The target is an effector-binding domain-containing protein.

Target sequence: MNYQCKIIDEKVTHHVLVIKRTTTIKEMPKVLSECYSRIKGYLNGINEIPVGAPFVAFHNNDVEKLEIEVGMTVRKKIKGHKDIMARDIPGGKKVSCVHVGTYEEIEPNHDTIRRWMEEHNYKPKGVSYEFYVDDPLETVEGEIQTKVVFPLEQEVQ

Starting nanobody, numbered sequentially along the chain: QVQLVESGGGLVQPGGSLRLSCAASGFFFGLYAMGWYRQAPGKQRELVARFNPRGSTNYADSVKGRFTISGDNAKNTVYLQMNSLKPEDTAVYYCNAFFRPSPLFGVSVDYWGQGTQVTVSS

A model of the two together, with the target as the first chain:
């Protein structure tokens, strides 16, 4: 098991800049590189820097037609420009899972997290976030860390 | 276009030093783990050193204490300083860039350079 999942209750709203794209999983690395370079270039041009880890928001799980937002978090609200859109990631209850894997490990774990949420009666919204985090104090040598976050639906009943 | 261009290989005597460079372009450098692999004739390609842009490093046991990997984010370049070279270090050295876009889908991508020859011989 390469996931450590917990429920969190974030108290703050995060300001982000995103670029919307439709892509395949195979083309995603190229798409991410283009989008991050554009967001960073825009921020540099207005003397701003991103904060925290770059991320991708996934709005579906069709690897042949992924609907994603490629994004960076910013310190304050920043106006969008062209297809760089400003929005907020609200606070609230979320399932946060840290994936730690080696370069040789390629096993998918999507069903494991879904089952974990079902077992604990957590009901995710339709979006998930993947943050390409830096935490060398929590990473075994030779491993890569990705933080996967599922915002939860508010309790209705 | 993704490009990884190695340089700095050559012929050196045992005990000598070389510094390899890998200039990267065509991708967002800060997302990728950069590394050096080597392949001697008749052997499998093996990891030598890896530099995670998020701060961690990993070395093969055979090179620990002798080789140092480092990066220059401003130049999109990763280096391998090779000291105390041995004949066993003779190989083609390849630069590698690795990124896992999503662990949930079990997909990763590797980019490879063309390689630079290192020969350690008297």
């Amino acid at each position: 098991m390469n996931y450590q999942c917990k429920i969190i209750d974030e108290k703050v709203t995060h300001h982000v800049l995103v670029i919307k794209r439709t892509t395949t999983i195979k083309e995603m690395p190229k798409v991410l590189s283009e989008c991050y370079s554009r967001i960073k270039g825009y921020l540099n041009g207005i003397n701003e820097i991103p904060v925290g880890a770059p991320f991708v928001a996934f709005h579906n799980n069709d690897v042949e037609k992924l609907e994603i937002e490629v994004g960076m978090t910013v310190r304050k609200k920043i106006k969008g420009h062209k297809d760089i859109m400003a929005r907020d990631i609200p606070g609230g209850k979320k399932v946060s899972c840290v994936h730690v894997g080696t370069y040789e490990e390629i096993e998918p774990n999507h069903d494991t997290i879904r089952r974990w949420m079902e077992e604990h009666n957590y009901k995710p919204k339709g979006v998930s976030y993947e943050f390409y985090v830096d935490d060398p104090l929590e990473t075994v040598e030779g491993e890569i860390q990705t933080k996967v976050v599922f915002p939860l639906e508010q309790e209705v009943q | 276009q993704v490009q990884l261009v190695e340089s700095g290989g050559g012929l050196v005597q045992p005990g000598g030093s070389l510094r390899l460079s890998c200039a990267a372009s065509g991708f967002f450098f800060g997302l990728y783990a950069m590394g050096w692999y080597r392949q001697a004739p008749g052997k499998q390609r093996e990891l030598v050193a890896r530099f995670n842009p998020r701060g961690s490093t990993n070395y093969a046991d055979s090179v620990k204490g002798r080789f140092t990997i480092s990066g220059d984010n401003a130049k999109n370049t990763v280096y391998l300083q090779m000291n105390s070279l041995k004949p066993e270090d003779t190989a083609v050295y390849y630069c590698n860039a690795f990124f896992r876009p999503s662990p949930l889908f079990g997909v990763s991508v590797d980019y490879w350079g063309q390689g630079t020859q290192v020969t350690v011989s008297s």

Every structure and change in binding described here is computed rather than measured.

Q: What does L31Q, in the binder's CDR1, do?

A: Predicted affinity falls sharply. Leucine rests against target Y36 and Y132, whereas the mutant has no reliable modelled placement. A polar amide is probably a poor partner for these aromatic rings.

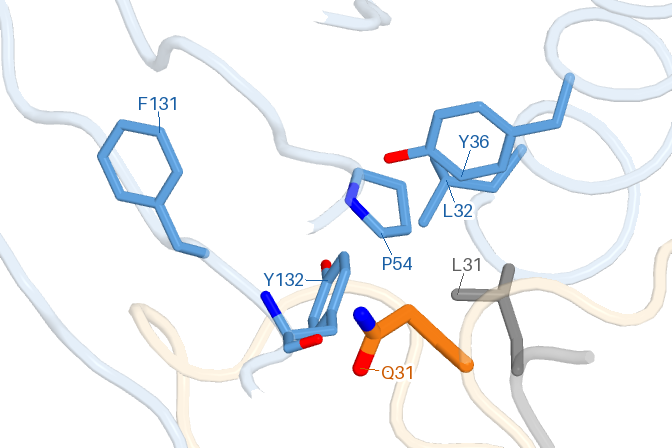
L31Q, with the old side chain gray, the new one orange, and target residues including Y36 and Y132 blue. Each close-up shows one of several predicted models, with close polar atoms joined by dashes; some don't hold up in repeat predictions, and the text doesn't count them.

Q: What about F99L, in CDR3?

A: Computed binding goes down steeply. Phenylalanine lies against target L32 and Y132, and with leucine the binder's position becomes uncertain. Both are hydrophobic, so the ring's size or shape seems to matter.

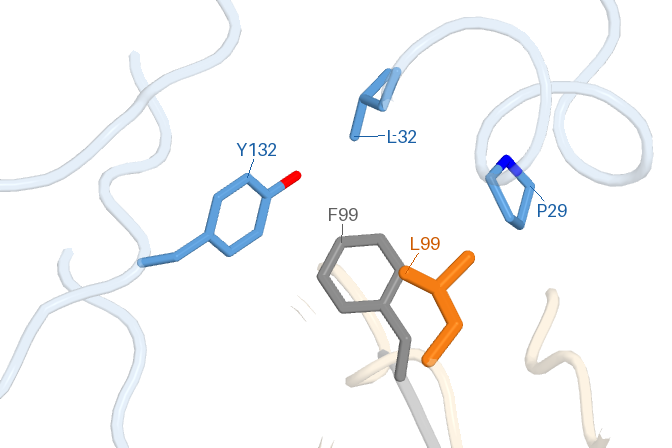
F99L with target P29, L32 and Y132.

Q: How does Y59D, in CDR2, fare?

A: Predicted affinity is essentially unchanged. Tyrosine only grazes target E141 and aspartate finds no lasting partner, so there is apparently little to lose. Binder N52 gains contact with target D134, but the starting sequence remains the working design.

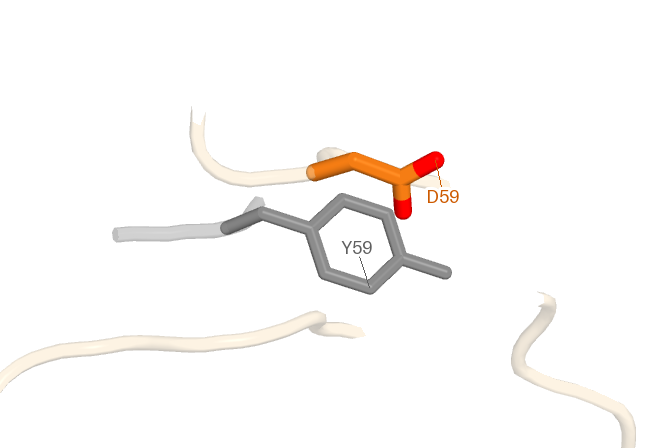
Y59D, with no target residue close enough to draw.

Q: What happens when L104G removes a CDR3 side chain?

A: Computed binding goes down. Leucine reaches target Y3, H110, E130 and V148, while glycine merely brushes P108 and N109. Binder F98 and P103 also lose contacts. A new salt bridge from binder R100 to target E107 apparently cannot offset the lost packing.

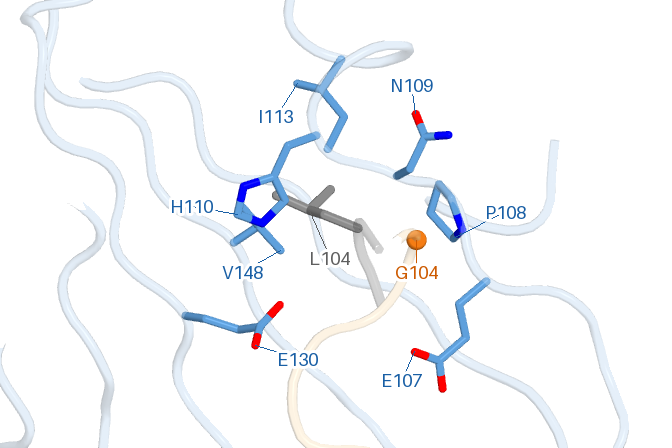
L104G with target P108, N109, H110, E130 and V148.

Q: And R50N/L104I, spanning CDR2 and CDR3?

A: There is a large fall in predicted affinity. In the working design, R50 leans on target Y103 and L104 sits by target H110 and V148. The mutant cannot be placed reliably, and either the shorter asparagine or isoleucine's different branching could be responsible.

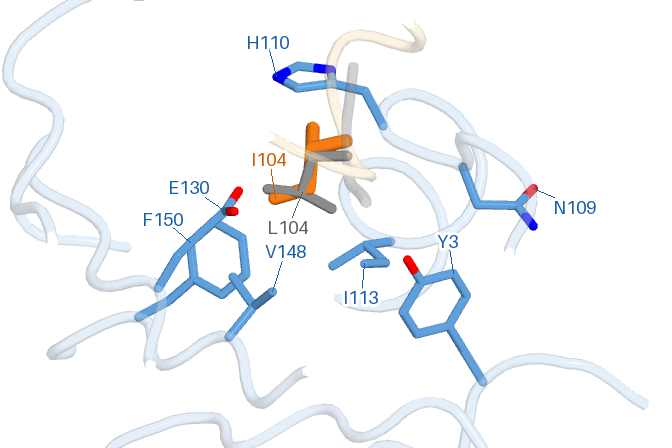
L104I with target H110, E130 and V148.

Q: What comes of N58T/F99A, in the same two loops?

A: Computed binding goes far down. N58 ordinarily touches target G142, and F99 meets target L32 and Y132, but the mutant's contacts are unresolved. Given F99L, the missing ring is the likely cause, though N58T may contribute.

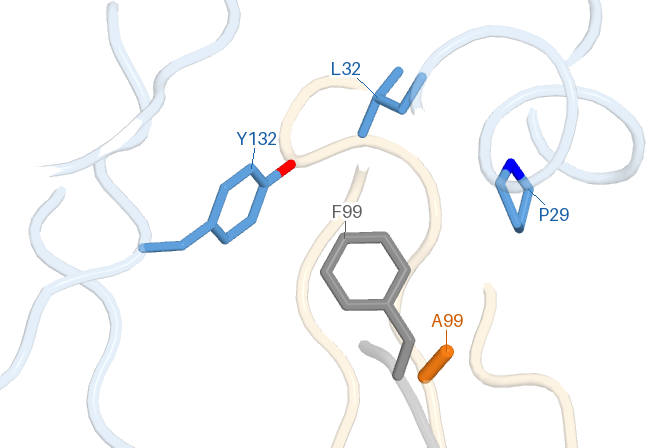
F99A with target P29, L32 and Y132.

Q: How does L31I/S102G, in CDR1 and CDR3, compare?

A: Predicted affinity falls a long way. Isoleucine keeps target Y36 but trades Y132 for L32, and glycine loses serine's hydrogen bond to target E130. Binder R100 also gives up its hydrogen bonds to the target backbone. The two mutations' effects cannot be separated.

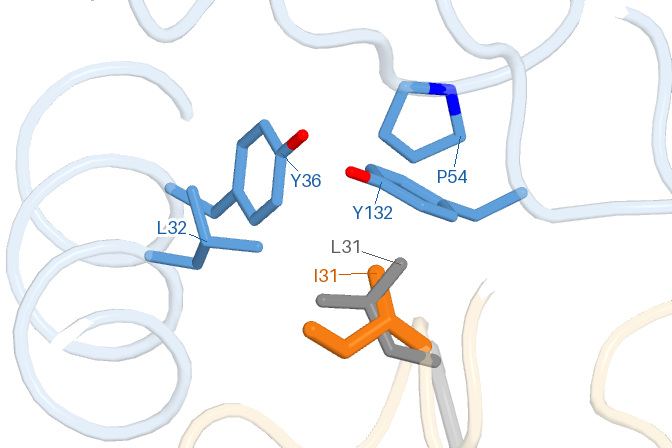
L31I with target L32, Y36 and Y132.

Q: What if CDR3 carries F99M/P101D?

A: Computed binding goes down sharply, and no dependable complex emerges. Methionine replaces the ring beside target L32 and Y132, while aspartate puts a charge where proline meets the target's nonpolar M28 and P29. Either could be costly.

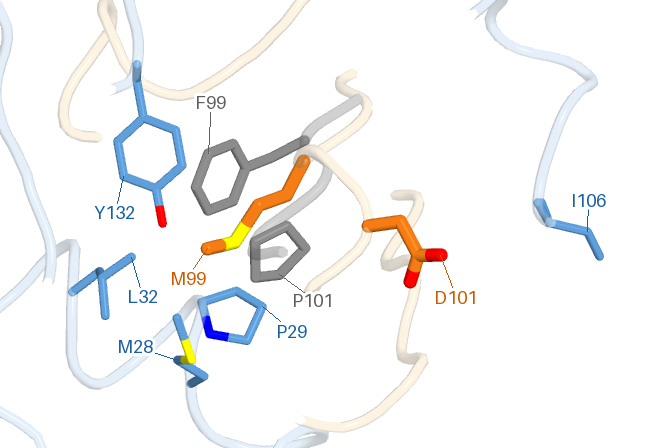
F99M/P101D with target M28, P29, L32 and Y132.

Q: What does an aromatic ring do in CDR1, with L31Y?

A: Predicted affinity falls steeply. Leucine's contacts with target Y36 and Y132 give way to an uncertain arrangement. Taken with L31Q, this suggests that the site is sensitive to shape as well as polarity.

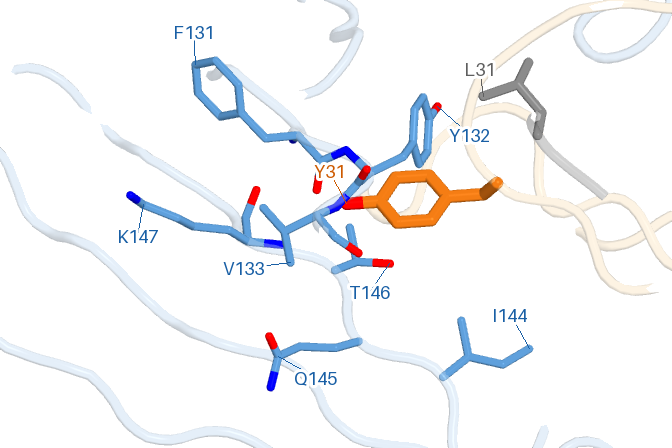
L31Y with target F131, Y132 and V133.

Q: What follows from P103A, in CDR3?

A: Predicted affinity rises, and this mutant becomes the working design. Alanine keeps proline's contacts with target H99 and T146 and adds a backbone hydrogen bond to target E130. Binder L104 now bonds to E130 through its backbone too, and exchanges target Y3 for F150. Proline lacks a backbone NH, so restoring one near a glutamate plausibly explains the gain.

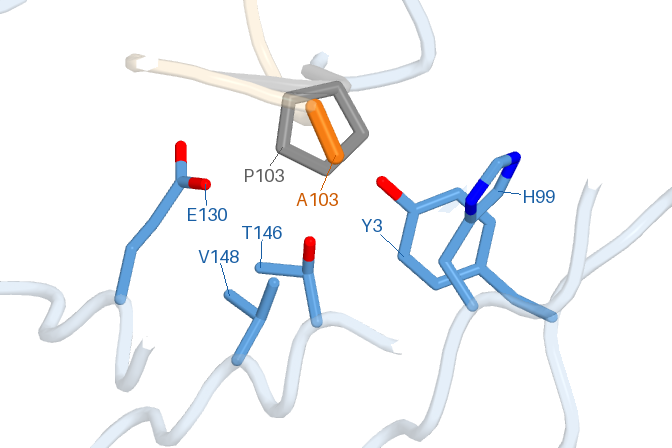
P103A with target H99, E130 and T146.

Q: On that background, what does N52T/F99L do in CDR2 and CDR3?

A: Computed binding goes down heavily. N52 hydrogen-bonds to target D134 in the working design, but threonine here hardly reaches it. L99 touches target P29 in place of L32 and Y132, and binder F28 and L104 lose contacts as well.

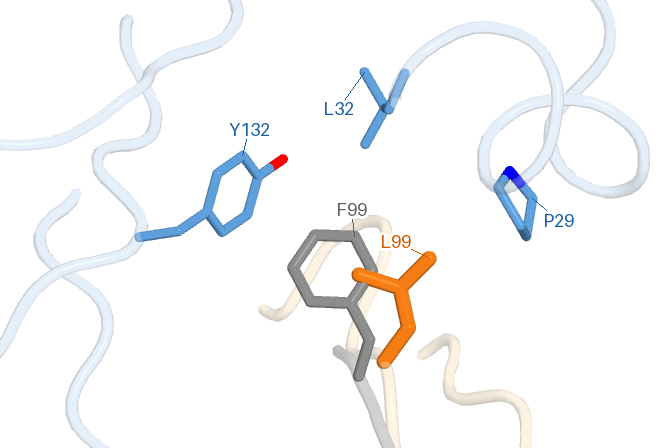
F99L with target P29, L32 and Y132.

Q: And N52T alone?

A: Predicted affinity holds steady, and the mutation is not kept. Threonine, also small and polar, preserves the hydrogen bond to target D134. This points to F99L as the main cause of the double mutant's loss.

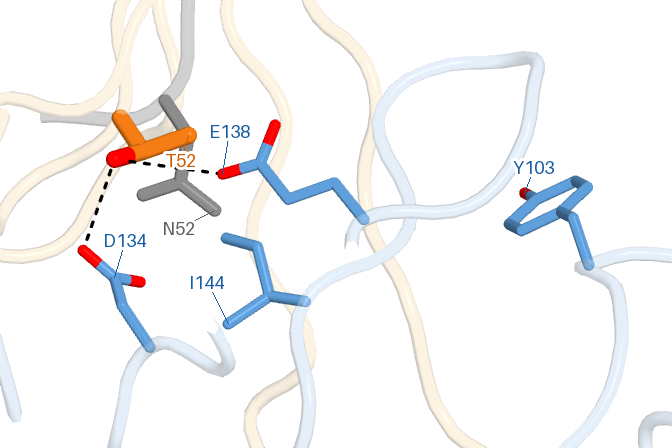
N52T with target Y103, D134 and I144.

Q: What does a longer CDR3 side chain bring, with A103M?

A: Computed binding stays about level, so alanine remains. Methionine makes the same contacts with target H99 and T146 and the same backbone bond to E130. The backbone seems to count for more here than side-chain size.

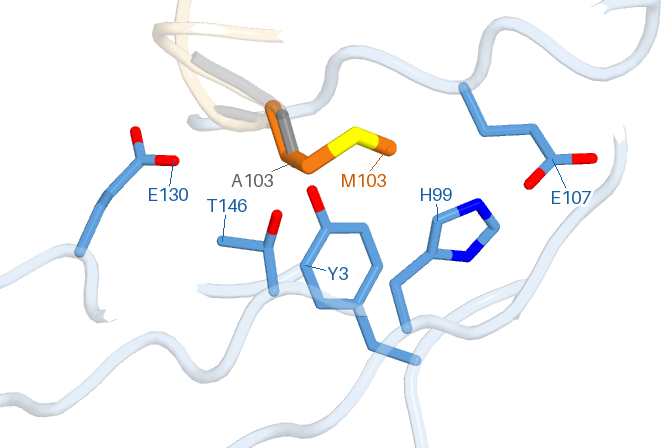
A103M with target H99, E130 and T146.

Q: How does A33T/R54S, in CDR1 and CDR2, turn out?

A: Computed binding goes up, and both mutations join the working design. Threonine keeps alanine's contact with target Y103. Serine replaces arginine's salt bridge to target D134 with side-chain and backbone hydrogen bonds, while binder L104 loses a backbone bond to target H110. A closer fit around D134 may help, but neither mutation is tested alone.

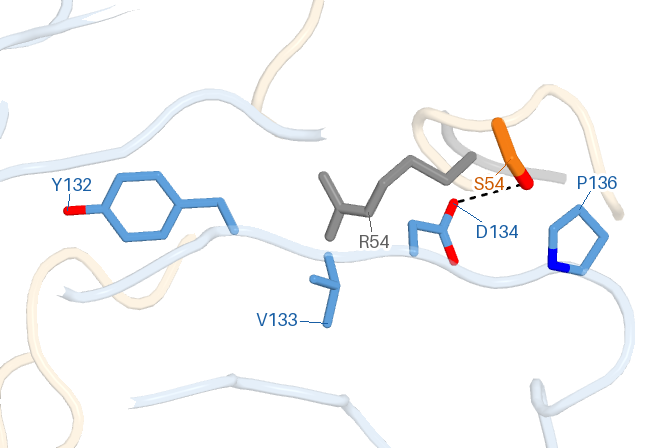
R54S with target V133, D134 and P136.

Q: What is the effect of P101Y, in CDR3?

A: Predicted affinity rises, and the mutation is kept. Tyrosine retains proline's contacts with target M28 and P29 and its backbone bond to Y132. It also lies against target I25 and hydrogen-bonds to that residue's backbone, while binder L104 regains its bond to target H110. A ring tipped with a hydroxyl probably suits this nonpolar patch with a backbone partner at its edge.

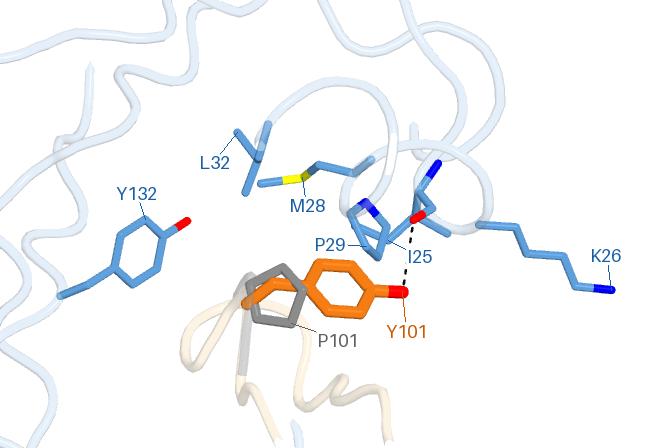
P101Y with target I25, M28, P29 and Y132.

The best design overall carries A33T/R54S/P101Y/P103A, and its predicted affinity is far above that of the start.

Its sequence: QVQLVESGGGLVQPGGSLRLSCAASGFFFGLYTMGWYRQAPGKQRELVARFNPSGSTNYADSVKGRFTISGDNAKNTVYLQMNSLKPEDTAVYYCNAFFRYSALFGVSVDYWGQGTQVTVSS

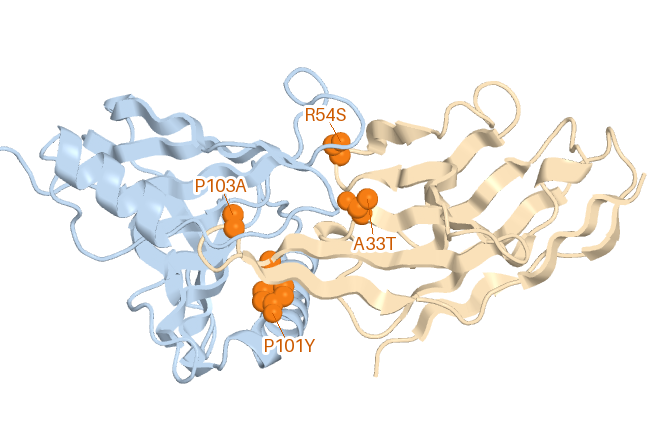
The whole complex, with the target pale blue, the binder pale orange and the mutated side chains as orange spheres.

For this target, the predictions favor a binder with closely fitted hydrophobic side chains: leucine at 31 and phenylalanine at 99 against target Y132, leucine at 104 by target H110 and V148, and tyrosine at 101 reaching target I25. The rings of binder F28 and F105 also make broad contact, though no mutant tests them.

Around that core, the predictions favor hydrogen bonds to the target's acidic residues. Binder S102 and a free backbone NH at 103 serve target E130, while binder S54, introduced together with T33, serves target D134. Binder positions 52 and 59 tolerate the substitutions tried. The choices to avoid are glutamine or tyrosine at 31, loss of the ring at 99, proline at 103 and glycine at 104.